# Side-chain replacements in a nanobody against a peptidase C39 domain-containing protein

The target is a peptidase C39 domain-containing protein from the Patescibacteria group.

Target sequence: MRSVSQKDNLGCGIACIAFILKRDYLEISSVLGRFKANNEGFNCKELSEILYKFGFVYSYKYLRPHLKRGIYKNGVIVFVKRSKKYPSGHYLVRWNNLWMDPWINFLQNKKISEAKSCFRRRLPGMPIYGIFPSTERLV

Starting nanobody, numbered sequentially along the chain: EVQLVESGGGLVQPGGSLTLSCAASGFTLSRFVNAWYRQAPGKKRELVAFITAIGATGYMDSVKGRFTISRDNAKNSVYLQMNSLRAEDTAVYYCAAWRPGDPDSSWGQGTLVTVSS

A model of the two together, with the target as the first chain:
């Protein structure tokens, strides 16, 4: 699967959804709202509801220590805690023993037009929420 | 053989209406997300509307309130009702199903919608 670059300043969650759906970022963001992706961002509840609309059953949880072991499964989306490095936090999705990062070069280049995606080995911060796929699929 | 065949395009005046149809063969349409895309000359193809297996729908902002996607499972078909058409809606419209293992879904020839006075 190819990594998905975000195209909006707060669009990392949308990029994770596009990756799971195997679609382009702009394809998904055009029906979810570019304004929200640039100005507000999406919380874990909103992302799980969006995935549900696309036929994927997900649930979100605060990552107590025992739940952190469960984030290493394909399709799990994590939210990395807000920090000086990531003032708005960041979403990544687990895939094939790596993390798909929608803006891997964020720390070097904060210009959204130059955002690049890649797969990385380690999370760039502390995961505090996980959005977990169910084994049940609507289709 | 998997096929999607679009129909219903034509010339219509601004403010007019059209219904696009997409008939699927070789697979059950309702098992997947069904979507309408459009491509205007010199522009990128864009997602217009989708309907999921459970019937949830979504639309691009510029068509919300004017376009309605629907599906008839008995006819293995998906439809796009387009109302209050504008010149900016002029494009070739394509039907697609989001099937696993084929992210570049086959597209038919599309159906041309021209909105002109």
């Amino acid at each position: 699967m190819r990594s998905v670059s975000q195209k909006d300043n707060l669009g990392c969650g949308i990029a994770c959804i596009a990756f799971i759906l195997k679609r382009d970022y702009l394809e998904i963001s055009s029906v979810l709202g570019r304004f929200k992706a640039n100005n507000e961002g999406f919380n874990c509840k909103e992302l799980s509801e969006i995935l549900y609309k696309f036929g994927f059953v997900y649930s979100y949880k605060y990552l107590r220590p025992h739940l952190k072991r469960g984030i290493y499964k394909n399709g799990v989306i994590v939210f990395v805690k807000r920090s000086k490095k990531y003032p708005s936090g960041h979403y990544l999705v687990r895939w094939n023993n790596l993390w798909m990062d929608p803006w891997i070069n964020f720390l070097q280049n904060k210009k959204i037009s130059e955002a690049k995606s890649c797969f990385r080995r380690r999370l760039p911060g502390m995961p505090i929420y996980g959005i977990f796929p169910s084994t049940e699929r609507l289709v | 053989e998997v096929q999607l065949v679009e129909s219903g395009g034509g010339l219509v005046q601004p403010g007019g209406s059209l219904t696009l149809s997409c008939a699927a063969s070789g697979f059950t349409l309702s098992r997947f997300v069904n979507a309408w895309y459009r491509q205007a000359p010199g522009k990128k193809r864009e997602l217009v509307a989708f309907i999921t297996a459970i019937g949830a729908t979504g639309y691009m902002d510029s068509v919300k309130g004017r376009f309605t996607i629907s599906r008839d499972n008995a006819k293995n078909s998906v439809y796009l009702q387009m109302n209050s058409l504008r010149a900016e809606d002029t494009a070739v419209y394509y039907c697609a199903a989001w099937r696993p293992g084929d992210p570049d879904s086959s597209w038919g020839q599309g159906t041309l919608v021209t909105v002109s006075s």

All structures and binding outcomes here are computed predictions, and none comes from an experiment.

## CDR3 position 98 and CDR2 position 50

What does the replacement W98->D do in the binder's CDR3?

The candidate comes out behind its parent, the starting design, in the prediction. A large aromatic ring gives way to a short acid, but neither design is placed reliably on the target, so contacts cannot explain the loss.

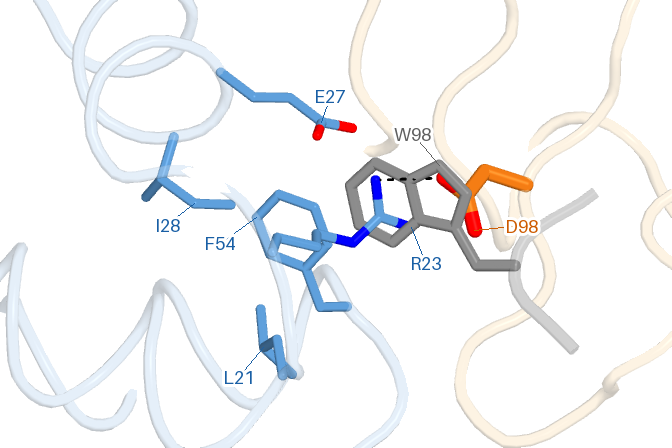
W98->D near target L21, R23, E27, I28 and F54, with the old side chain gray, the new one orange and target residues blue. Dashes in these pictures mark polar contacts in a single prediction; only those that persist from model to model count as bonds in the text.

How does W98->Y compare with the same parent?

It is expected to reduce affinity. The binding position remains uncertain, though aromatic character alone seems insufficient to stand in for tryptophan. W98 stays.

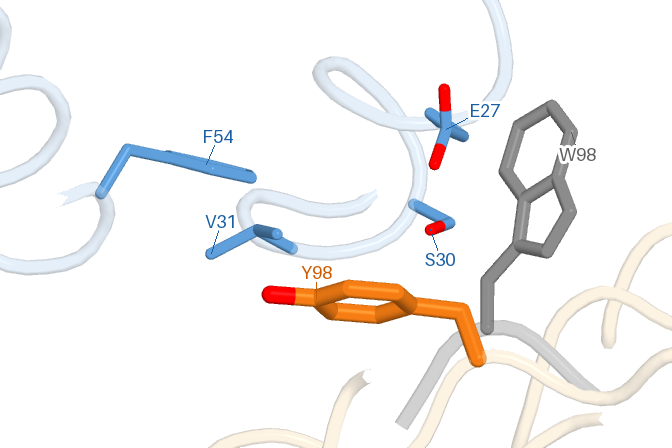
W98->Y near target E27, S30, V31 and F54, with the parent overlaid on the candidate's pose.

What happens with F50->E in CDR2?

This candidate falls behind in the prediction, and F50 is retained. Trading a hydrophobic ring for a charge may remove useful surface, but there is no dependable pose to confirm that.

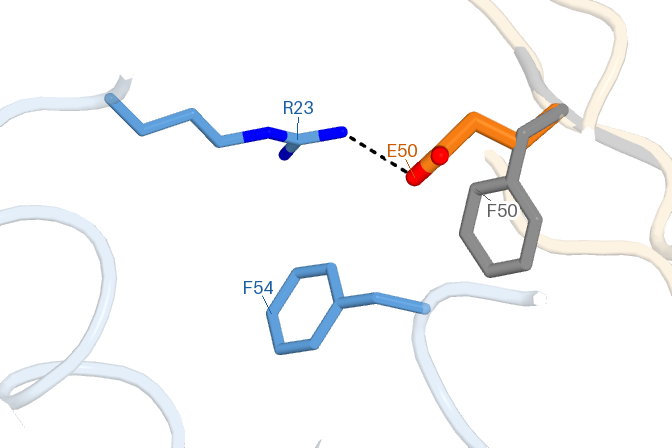
F50->E near target R23 and F54, with the parent overlaid on the candidate's pose.

## The middle of CDR3 and the CDR2 flank

What is the effect of G101->Q in CDR3?

It comes out ahead in the prediction and becomes the parent. The binder now has a credible pose, yet Q101 makes no consistent target contact. Replacing flexible glycine may restrict the loop to more useful shapes.

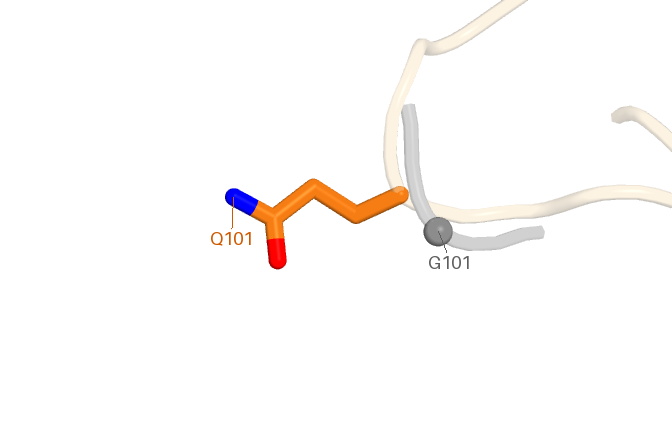
G101->Q, with no target residue near enough to draw.

How does this parent respond to A56->R in CDR2?

The replacement is expected to reduce affinity and is dropped. Binder A56 rests against target K53, whereas the arginine candidate has no reliable placement. A long, positive side chain may crowd the lysine or repel it.

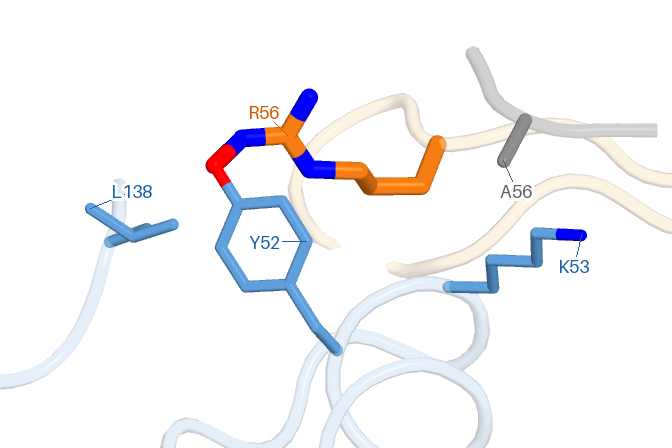
A56->R beside target Y52, K53 and L138.

And what of A56->L?

Leucine also comes out behind in the prediction. The pose that holds alanine against target K53 again becomes uncertain. Since leucine is uncharged, bulk is the likelier shared problem, and A56 stays.

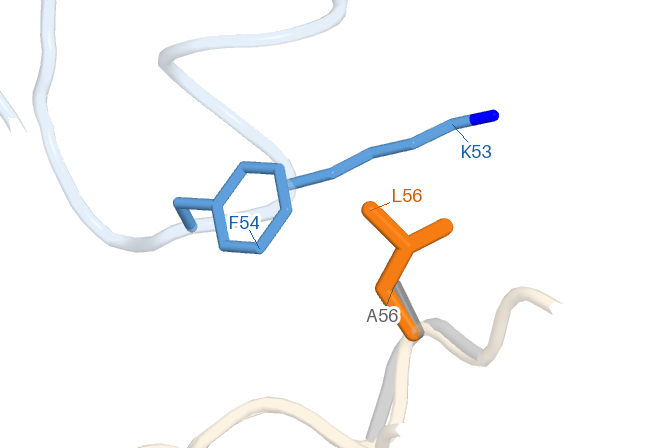
A56->L overlaid on the parent's pose, beside target K53 and F54.

What follows from P103->E in CDR3?

It is expected to enhance affinity greatly, and it is carried forward. Proline only grazes target K22 and R23, while glutamate lies against K22. Elsewhere, binder V33 gains contact with target F54, and binder P100 with target L21 and F56.

Charge attraction is a tempting explanation, but no salt bridge appears. The new hydrophobic contacts suggest instead that removing proline's backbone constraint lets the loop sit better.

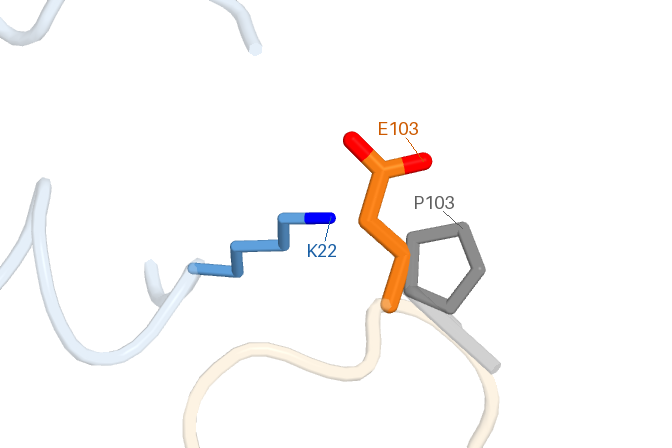
P103->E beside target K22.

How does G58->M in CDR2 fare?

The prediction puts it behind the parent, which keeps G58. Glycine scarcely reaches target V31, and methionine presses against both V31 and F54. However, binder Q101 loses the backbone hydrogen bond to target L21 and the contact with target F56 that it has in the parent. The added bulk may shift the binder at CDR3's expense.

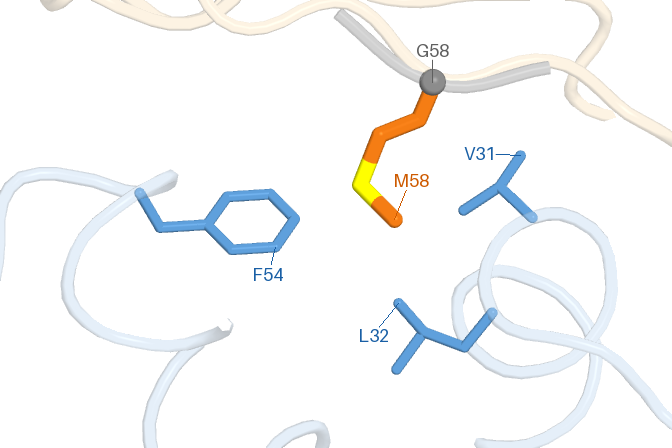
G58->M near target V31, L32 and F54.

What does D102->S do in CDR3?

This candidate comes out ahead in the prediction and is the new parent. Aspartate brushes target L21, K22 and R23, and serine brushes just K22 and R23, so the contacts do not explain the gain. A small, neutral residue may suit the loop's shape, even beside positive target residues.

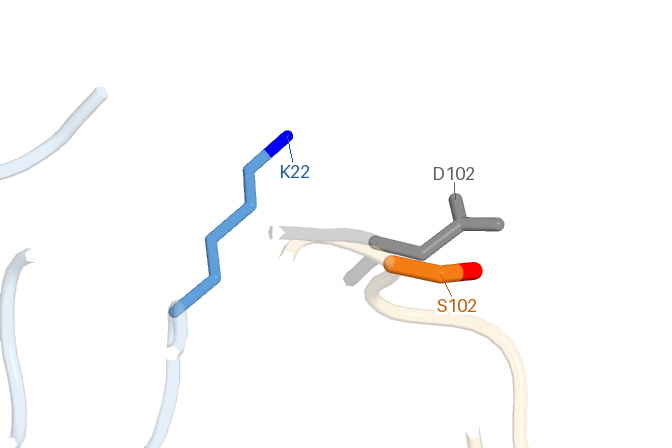
D102->S beside target K22.

## Around target F54 and R23

What is the result of F50->R in the binder's CDR2?

A large reduction in affinity is expected, so F50 remains. Its ring sits against target V31 and F54, and with arginine the binder can no longer be placed with confidence. Both charges tried here fare worse, which suggests that this nonpolar patch needs a hydrophobic partner.

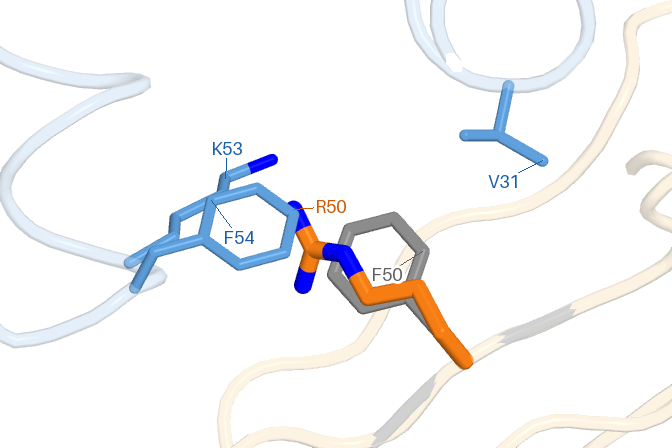
F50->R overlaid on the parent's pose, near target V31, K53 and F54.

How does W98->M in CDR3 compare?

It lands far behind in the prediction and is discarded. Tryptophan lies against target R23 and F54, while methionine leaves the pose unresolved. A broad, flat ring suits both arginine and phenylalanine neighbors, and aspartate, tyrosine and methionine probably all lack enough of that surface.

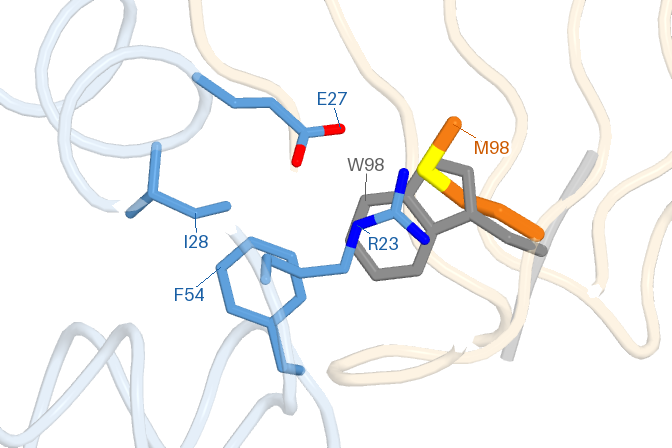
W98->M overlaid on the parent's pose, near target R23, E27, I28 and F54.

What comes of S105->D, further along CDR3?

It is expected to reduce affinity sharply, and S105 is kept. Serine's hydrogen bond to target R23 becomes a salt bridge, so the contacts alone do not account for the loss. Stripping water from the carboxylate may cost more than the charge pair returns.

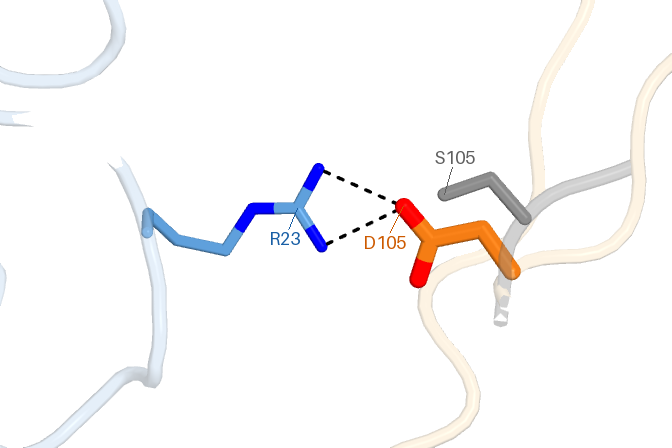
S105->D beside target R23.

## Around target K53 and the I20–L21 backbone

Where does A56->Q leave the binder?

It ends up far behind the parent in the prediction. Glutamine preserves alanine's contact with target K53, but binder Q101 loses its hydrogen bond to the backbone of target I20. As with arginine and leucine, a larger side chain seems to disturb how the binder sits. Alanine is retained.

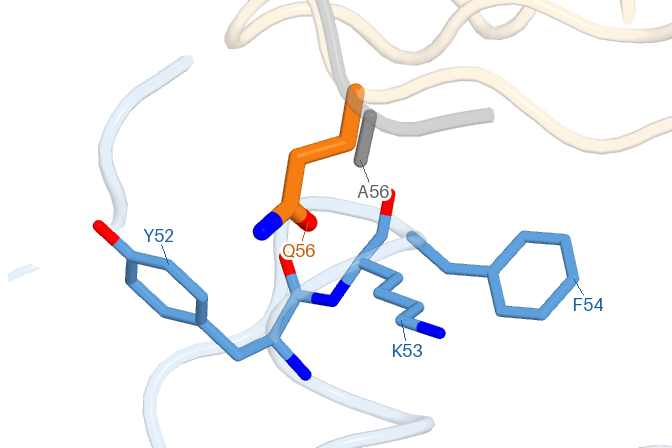
A56->Q beside target Y52, K53 and F54.

What does Q101->W do in CDR3?

Affinity is expected to fall substantially, so Q101 stays. Glutamine hydrogen-bonds to the backbone of target I20 and contacts target F56. Tryptophan gives up both interactions, keeps the backbone-to-backbone bond with target L21, and lies against target M1, I20, K22 and W95. Broader contact apparently cannot make up for glutamine's specific fit.

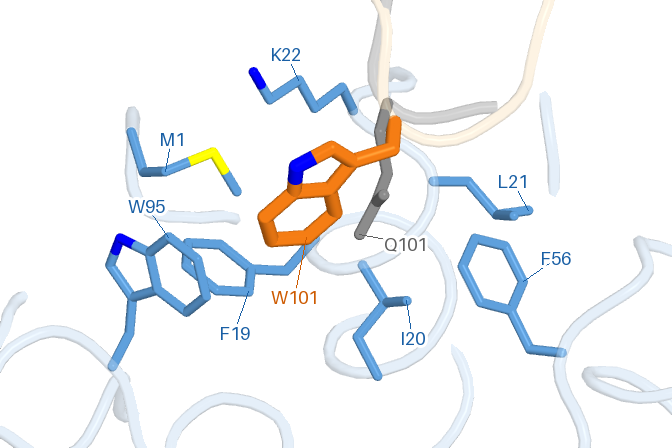
Q101->W among target M1, F19, I20, L21, K22, F56 and W95.

## The edges near target V31 and K22

How does the binder respond to Y59->S in CDR2?

The candidate comes out about level in the prediction, and the parent stands. Tyrosine only skims target S30 and V31, and serine skims V31, so the ring seems to contribute little.

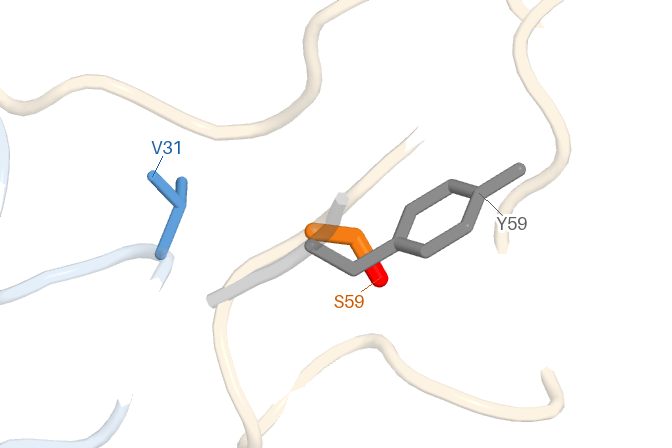
Y59->S near target V31.

What is the effect of S102->Q in CDR3?

It comes out far behind in the prediction and is not kept. Serine has only glancing contact with target K22 and R23, yet glutamine makes the whole pose uncertain. Together with the aspartate result, this suggests that the loop prefers a small residue here.

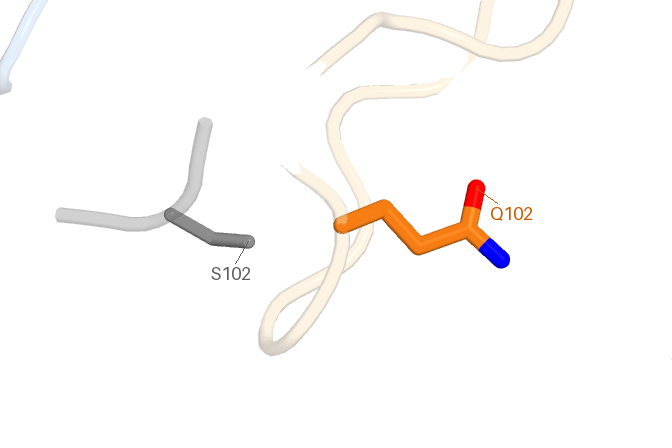
S102->Q overlaid on the parent's pose, with no target residue near enough to draw.

What happens when E103->R reverses a CDR3 charge?

Predicted affinity is essentially unchanged, and the parent keeps E103. Glutamate by now only brushes target K22, whereas arginine rests against it. Binder Q101 gains a hydrogen bond to target R137 and loses the one to the backbone of target I20. That opposite charges do similarly well supports the inference that the earlier gain comes from removing proline.

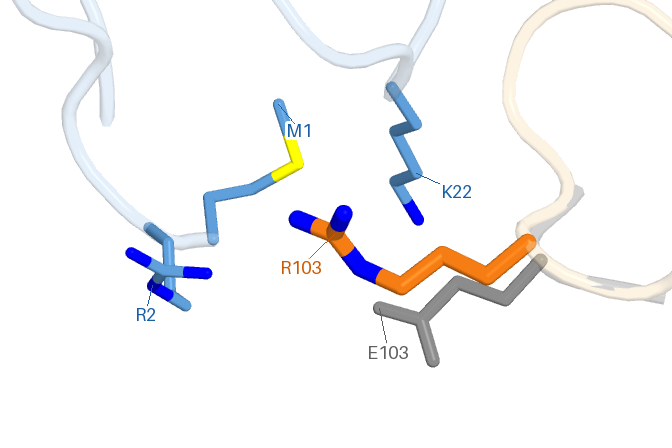
E103->R near target M1, R2 and K22.

How does Y59->L in CDR2 fare?

It roughly ties with the parent in the prediction and is not adopted. Leucine, like tyrosine, makes only faint contact with target S30 and V31, consistent with a tolerant position at the rim.

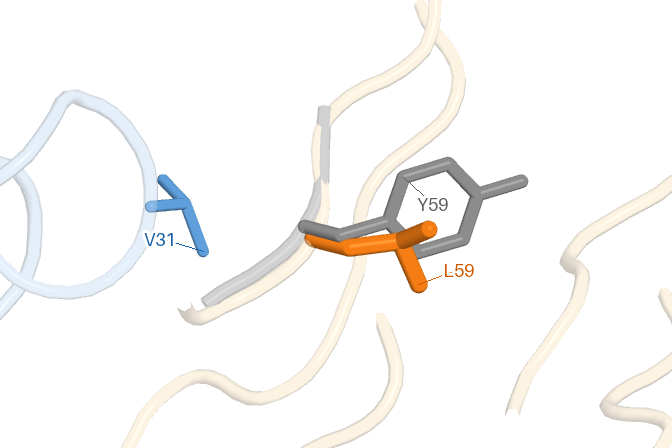
Y59->L near target V31.

## The whole interface

The best design carries G101->Q, D102->S and P103->E. It comes out far ahead of the starting design in the prediction, with a confidently modelled interface.

Final sequence: EVQLVESGGGLVQPGGSLTLSCAASGFTLSRFVNAWYRQAPGKKRELVAFITAIGATGYMDSVKGRFTISRDNAKNSVYLQMNSLRAEDTAVYYCAAWRPQSEDSSWGQGTLVTVSS

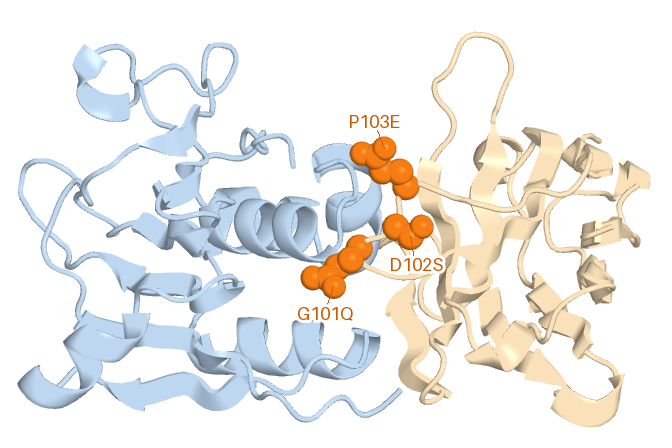
The final complex, with the target pale blue, the binder pale orange and side chains that differ from the start as orange spheres.

The predictions favor a binder that covers target F54 with hydrophobic side chains. Binder V33, F50 and W98 all meet it, with F50 also reaching target V31 and W98 reaching target R23. Phenylalanine at 50 and tryptophan at 98 outperform every alternative tried.

Other modelled contacts are untested by replacement. In the framework, Y37 hydrogen-bonds to target R23 and E27, while L47 contacts target E27 and V31 and forms a backbone hydrogen bond with S30. In CDR2, T52 bonds to the backbone of target K53, A53 meets target V139, and I54 lies against target Y52, K53, L138 and V139. In CDR3, P100 covers target L21 and F56.

Elsewhere in CDR3, the predictions favor glutamine at 101 to engage the target backbone at I20 and L21, a small neutral residue at 102, either glutamate or arginine over proline at 103, and serine at 105 facing target R23. In CDR2, they tolerate variety at 59 and prefer small residues at 56 and 58. They disfavor charge at 50, aspartate at 105 and extra bulk at 56, 58 or 102, as well as tryptophan at 101, even where the new side chain adds contacts.